# Side-chain changes in a nanobody against a YgjP-like protein

The starting design is a nanobody (VHH) of 119 residues, modelled against a largely helical surface of a YgjP-like metallopeptidase domain-containing protein from Alphaproteobacteria.

Target sequence: MSAAAEFEIVRHPTARRIRLTLDPASGRARLIVPKRAALKSAVAWAQGKAEWIAEQRARLPQPRPFAPGLVLTVADTVLTIDWQPGSRRRVEAVGETLSLSGPIETLPRRVETWLKRQALELLTEETAYYAARAGVTVARVATGDPRGRWGSCAHDGAIRYSWRLILAPGFVRRATVAHEVAHRVHMNHAPAFHALVAQLYGEDPTPARAWLREHGAALHWVGRSS

Starting nanobody: EVQLVESGGGLVQPGGSLRLSCAASGFFFGVKVMSWVRQAPGKGLEWVATIFGSGRIIDYVDSVKGRFTISRDNAKKSLYLQMNSLRAEDTAVYYCAKMDFARGEIDSRGQGTLVTVSS

Predicted structure:
Amino acid sequence: MSAAAEFEIVRHPTARRIRLTLDPASGRARLIVPKRAALKSAVAWAQGKAEWIAEQRARLPQPRPFAPGLVLTVADTVLTIDWQPGSRRRVEAVGETLSLSGPIETLPRRVETWLKRQALELLTEETAYYAARAGVTVARVATGDPRGRWGSCAHDGAIRYSWRLILAPGFVRRATVAHEVAHRVHMNHAPAFHALVAQLYGEDPTPARAWLREHGAALHWVGRSS
Amino acid sequence: EVQLVESGGGLVQPGGSLRLSCAASGFFFGVKVMSWVRQAPGKGLEWVATIFGSGRIIDYVDSVKGRFTISRDNAKKSLYLQMNSLRAEDTAVYYCAKMDFARGEIDSRGQGTLVTVSS
């Protein structure tokens, strides 16, 4: 079986048992191996779990490729992709639609580019708001598409977000922004950090974290074919 | 092309009310920080109120707190200012402004609507 179950192997210094997990954002299996466990035995055990892996993958969110008729919630605004043939016209939000025209094969890239631009602008403005409330500066704001986090804050004050946050409810997005801005004051997650996040955000951020835990994986499948 | 069209200005007695509206087009309204700014005769621009895209983040200049309410309807691409308990000092041309909040600048504004508060 040369294409045996593809999985990421992670040596974990404190793990006591071999564990197999599935990354809901990528669909890849992860084999967690204790530091001292025999790797070949762990791999053999994991390869015997092909049915379990297939069952877990079947529970993942379905891909939602950008296509005519797809319904998106963008900055809490519901937009349906409305594509027309004919001369190429720019992507724009018109009423309850995200309107564009031109070659259909260009639709996915053009919609994604539009979403990334809106996300960068929105996240830049909200970051500036919370930075002002915290009395800090932010060196720059950027977006990306990381699989394992929704945002990060570097020591130099650069903050990076998943562009997919524009697809999340506003309360989730704002809590994430307040979280990253709070890292300009506290680089760890001690009680003082959490108190500052709640202060900046203006309410308990626990529901926002719960939403991401339950629904966040689905955001990674928007715009994917497989 | 960005267009902002204000309406709802007029003459009102002190203590009265007016509701200003702004129709926006040419950009994705739901992500933009929007403001009302005003210019009294012979004075510079004064910031009045700001509202972020979701409508959840709102701020006012102190002189209008409790009397003015900024709101937006993203489906209608509209910005509003409900002005209650109007005073003579509120007399000004009111402008709807699309903001660059991070830079503290006005990107675009409309032609304005005149509010006159007089006996």

All structures and outcomes here come from computed predictions, and none from measurement. Residues are numbered sequentially along each chain, without an antibody numbering scheme.

All three binding loops meet the target. In CDR1, Phe28 lies in a mostly hydrophobic patch, and Lys32 forms a salt bridge with target Glu121. In CDR2, Phe52 and Ile57 both rest against target Tyr129. In CDR3, the backbone of Phe101 and Ala102 hydrogen-bonds to target Glu125. Each variant is built from, and compared with, the best design so far, called the template.

## Phe52Met

Following Phe52Met in CDR2, the nanobody is predicted to bind far less tightly. The original ring lies against target Glu125, Glu126 and Tyr129. Methionine is hydrophobic but flexible, and may be a poor substitute for a flat aromatic face. The variant cannot be placed reliably on the target, so its own contacts are unknown.

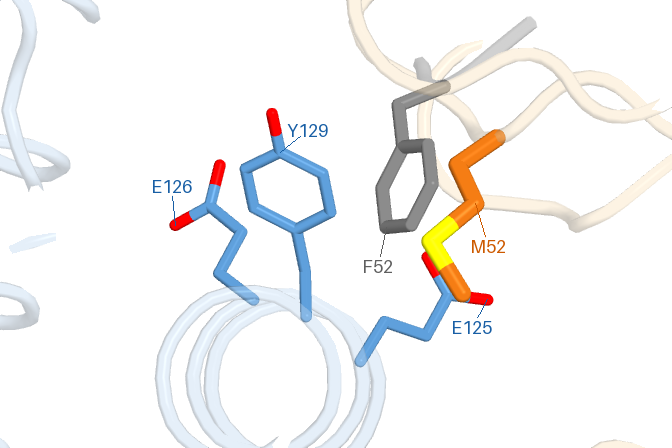
Phe52Met, with the old side chain in gray, the new one in orange, and target Glu125, Glu126 and Tyr129 in blue. Throughout, dashed lines are the polar contacts of just the one model drawn; the description keeps to bonds found in a majority of the models.

## Phe52Asn

With Phe52Asn, the binder is expected to bind much more weakly. Again no dependable model of the complex emerges. A short, polar amide probably cannot cover the surface that phenylalanine buries beside target Tyr129.

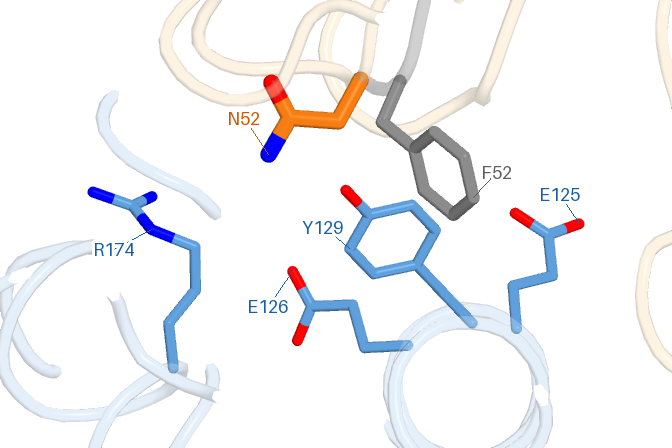
Phe52Asn beside target Glu125, Glu126, Tyr129 and Arg174.

## Phe52Arg

For the Phe52Arg variant, predicted binding is far worse. A positive charge might seem suited to target Glu125 and Glu126, but the binding geometry is too uncertain to show any salt bridge. The site appears to value the fit of the ring above complementary charge, and the template keeps Phe52.

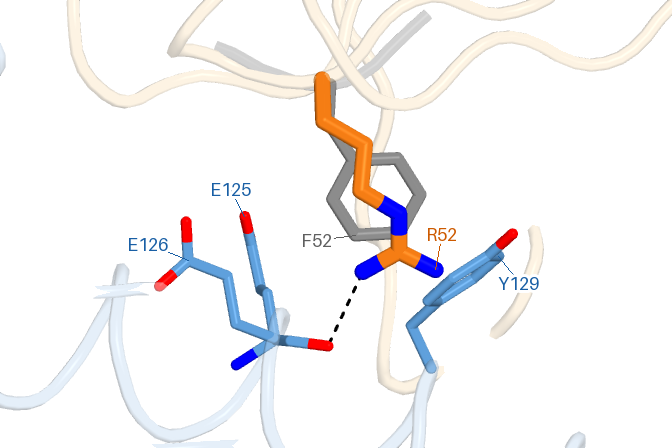
Phe52Arg beside target Glu125, Glu126 and Tyr129.

## Phe28Ile

Following Phe28Ile in CDR1, the nanobody is predicted to hold the target far less tightly. Phe28 nestles among target Val74, Thr77, Leu79, Ala93, Trp114 and Gln118, where strands meet a helix. The isoleucine variant has no trustworthy placement, so the cause cannot be read from contacts. Hydrophobic character alone seems insufficient, and Phe28 stays.

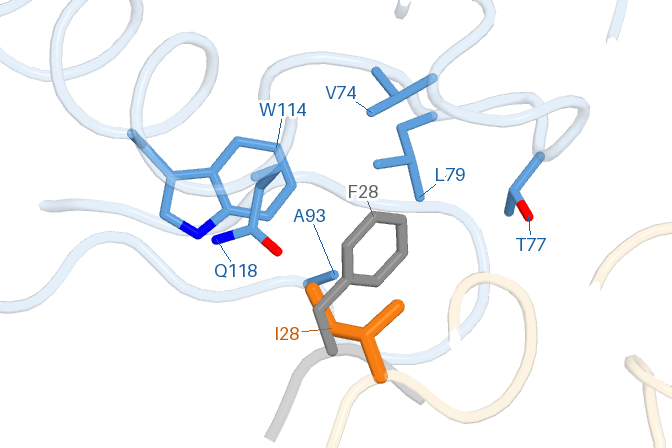
Phe28Ile among target Val74, Thr77, Leu79, Ala93, Trp114 and Gln118.

## Asp100Asn

With Asp100Asn in CDR3, the binder is expected to bind more tightly. Aspartate puts a negative charge near target Glu125, the same residue that hydrogen-bonds to the CDR3 backbone. Asparagine is similar in size but neutral, and only grazes that glutamate. The gain therefore probably comes from relieving repulsion. This variant becomes the template.

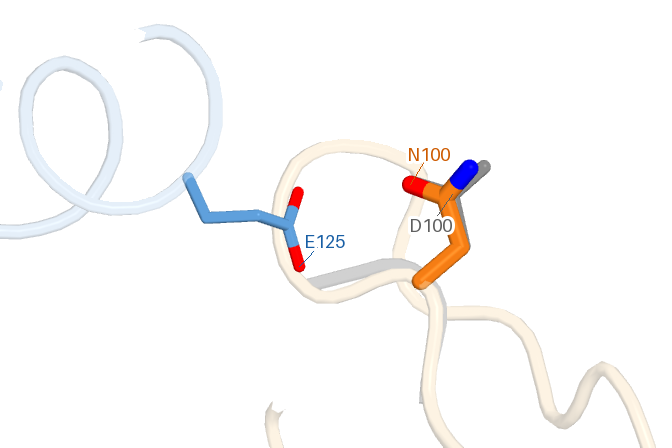
Asp100Asn near target Glu125.

## Phe101Tyr

For the Phe101Tyr variant, the computed interface binds better. Either ring at this CDR3 position lies against target Ala128 and Tyr129, and the backbone hydrogen bond to target Glu125 persists. The added hydroxyl has no evident partner, so the contacts do not explain the gain. Tyr101 joins Asn100 in the template.

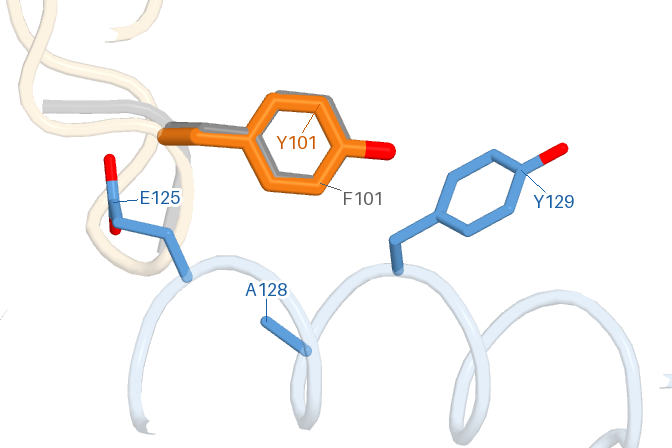
Phe101Tyr with target Glu125, Ala128 and Tyr129.

## Ile57Pro

Following Ile57Pro in CDR2, the nanobody is predicted to bind more tightly. Isoleucine touches target Tyr129 and Arg174, whereas proline keeps only the tyrosine contact. The binder's Ser54 also loses its hydrogen bond to Arg174.

These losses do not account for an improvement. One possibility is that proline, whose ring restricts backbone rotation, steadies the loop in a shape suited to the target. Pro57 is carried forward.

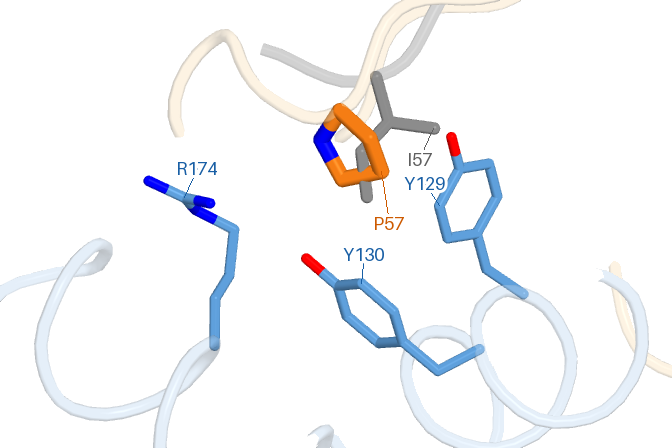
Ile57Pro with target Tyr129, Tyr130 and Arg174.

## Arg56Ala

With Arg56Ala in CDR2, the binder is expected to bind about as tightly as before. In the template, Arg56 forms a salt bridge with target Glu203 but also leans on the like-charged target Arg174. Alanine loses the bridge and scarcely reaches Arg174. Attraction and repulsion disappear together and may roughly cancel. The template retains Arg56.

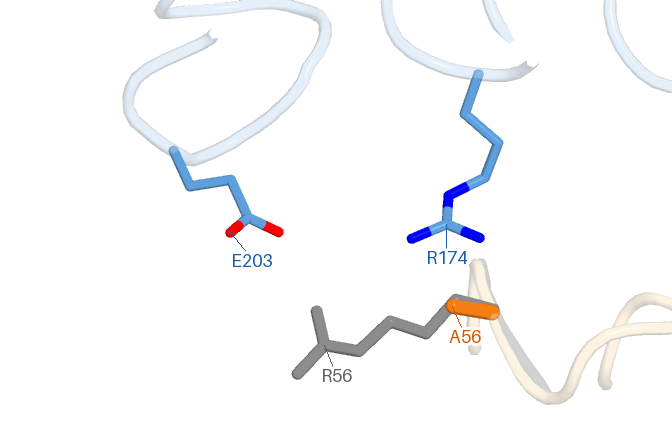
Arg56Ala with target Arg174 and Glu203.

## Ser54Glu

For the Ser54Glu variant, predicted binding is essentially unchanged. In the current template, this CDR2 serine hydrogen-bonds to target Asp76 and Arg173. Glutamate instead touches target Gly170 and Arg174 and forms a salt bridge with the latter, while bringing negative charge close to Asp76. The new bridge plausibly just repays the lost hydrogen bonds and added repulsion. Ser54 remains.

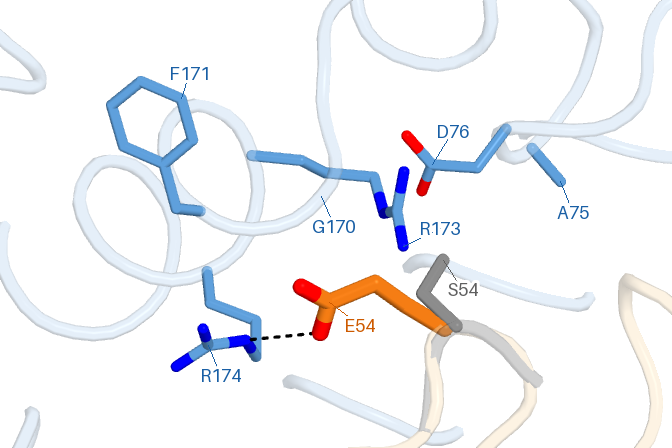
Ser54Glu among target Ala75, Asp76, Gly170, Phe171, Arg173 and Arg174.

## Tyr101Phe

Following Tyr101Phe, the nanobody is predicted to bind about as tightly as the template. This reversal preserves the backbone hydrogen bond to target Glu125 and the packing against target Ala128 and Tyr129. The earlier advantage of tyrosine is not apparent now that Pro57 is present, so it may be modest or depend on the surrounding sequence. With no gain from reverting, Tyr101 stays.

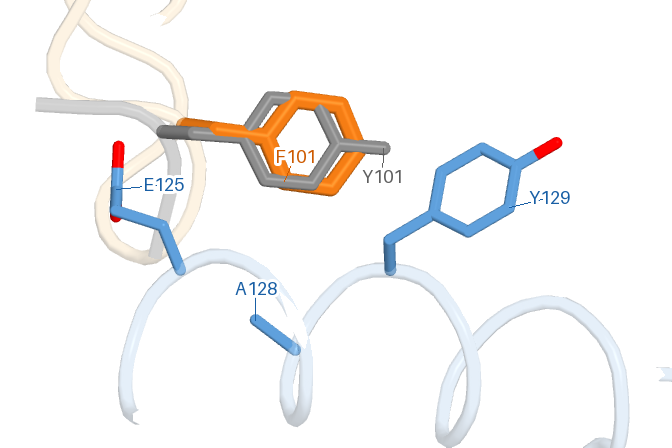
Tyr101Phe with target Glu125, Ala128 and Tyr129.

## Phe28Asp

With Phe28Asp, the binder is expected to bind less tightly. Aspartate touches and hydrogen-bonds to target Gln118 but abandons the rest of the patch, including Val74, Leu79 and Trp114. Elsewhere, the binder's Val31 gains contact with target Gln118 and Glu121, and its Ser54 with target Ala75. These additions apparently cannot make up for the loss of a ring buried against nonpolar surface, and the change is dropped.

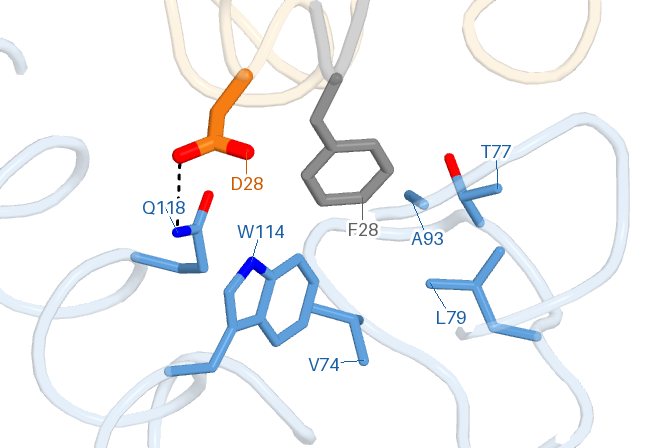
Phe28Asp among target Val74, Thr77, Leu79, Ala93, Trp114 and Gln118.

## Phe52Tyr

For the Phe52Tyr variant, the modelled interface binds far worse. Tyrosine meets target Glu125, Glu126 and Tyr129 just as phenylalanine does. Nearby, the binder's Ser54 regains a hydrogen bond to target Arg174, while its Arg56 ceases to rest on that residue.

Such small shifts do not explain so large a loss. The hydroxyl may crowd the site or be costly to bury beside the glutamates. Since even this close relative fares badly, along with methionine, asparagine and arginine, the position seems to need both the shape and the nonpolar character of phenylalanine. Phe52 is kept.

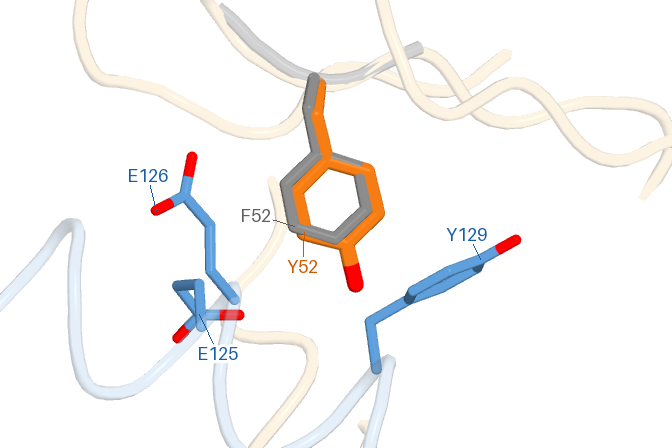
Phe52Tyr beside target Glu125, Glu126 and Tyr129.

## Tyr101Glu

Following Tyr101Glu, the nanobody is predicted to bind much less tightly. Glutamate still touches target Glu125, but the backbone hydrogen bond from this position is gone, as is the packing against target Ala128 and Tyr129. Removing the ring and adding negative charge beside an acidic helix probably both contribute. The template keeps Tyr101.

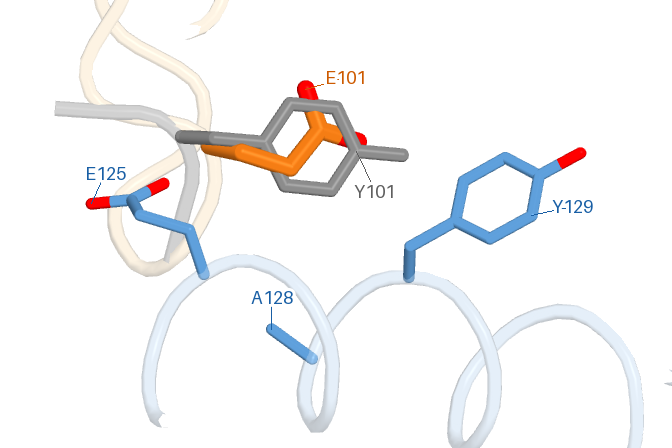
Tyr101Glu with target Glu125, Ala128 and Tyr129.

## Met99Asn

With Met99Asn in CDR3, the binder is expected to bind roughly as tightly as the template. Both side chains make only glancing contact with target Glu125, which probably explains why their different chemistry matters so little. Met99 is retained.

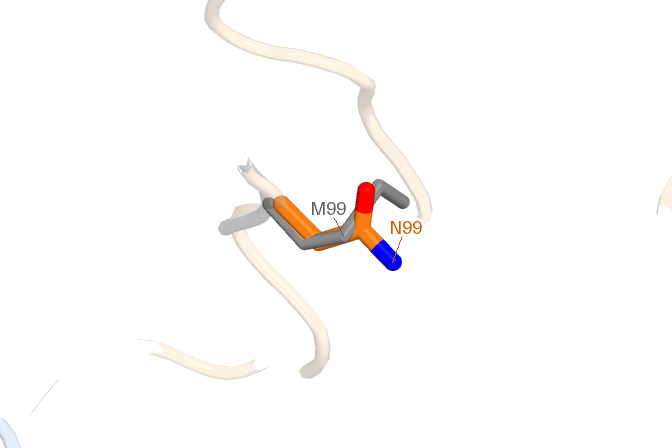
Met99Asn, with no target residue close enough to be drawn.

## Ile57Pro+Asp100Asn+Phe101Tyr

The best design overall is Ile57Pro+Asp100Asn+Phe101Tyr. It is predicted to bind far better than the starting nanobody, and its interface is modelled with confidence.

Final nanobody: EVQLVESGGGLVQPGGSLRLSCAASGFFFGVKVMSWVRQAPGKGLEWVATIFGSGRPIDYVDSVKGRFTISRDNAKKSLYLQMNSLRAEDTAVYYCAKMNYARGEIDSRGQGTLVTVSS

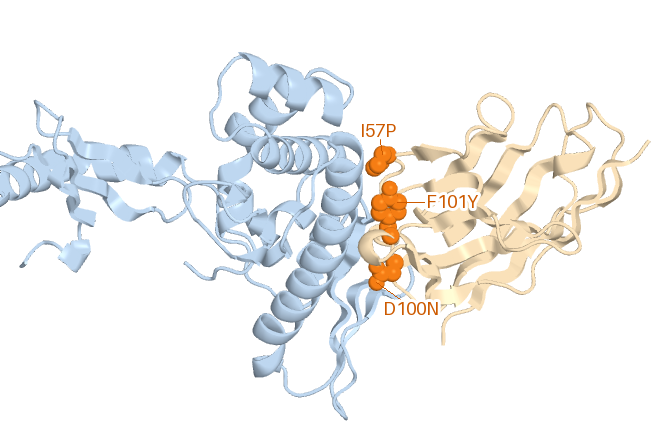
The whole final complex, with the target in pale blue, the binder in pale orange, and the side chains that differ from the start as orange spheres.

## What this target wants from a binder

The predictions favor an interface carried by aromatic side chains at binder positions 28, 52 and 101. Phenylalanine suits position 28, in the patch around target Leu79 and Trp114, and position 52, against target Glu125, Glu126 and Tyr129. Position 101 accepts tyrosine or phenylalanine, with its backbone hydrogen-bonded to target Glu125.

Around these anchors, the predictions favor neutral asparagine at binder position 100 and proline at 57. Positions 54, 56 and 99 each tolerate the one replacement tried, without benefit. The changes to avoid are acidic residues at 100 or 101, loss of the ring at 28, and replacement of Phe52, even by tyrosine.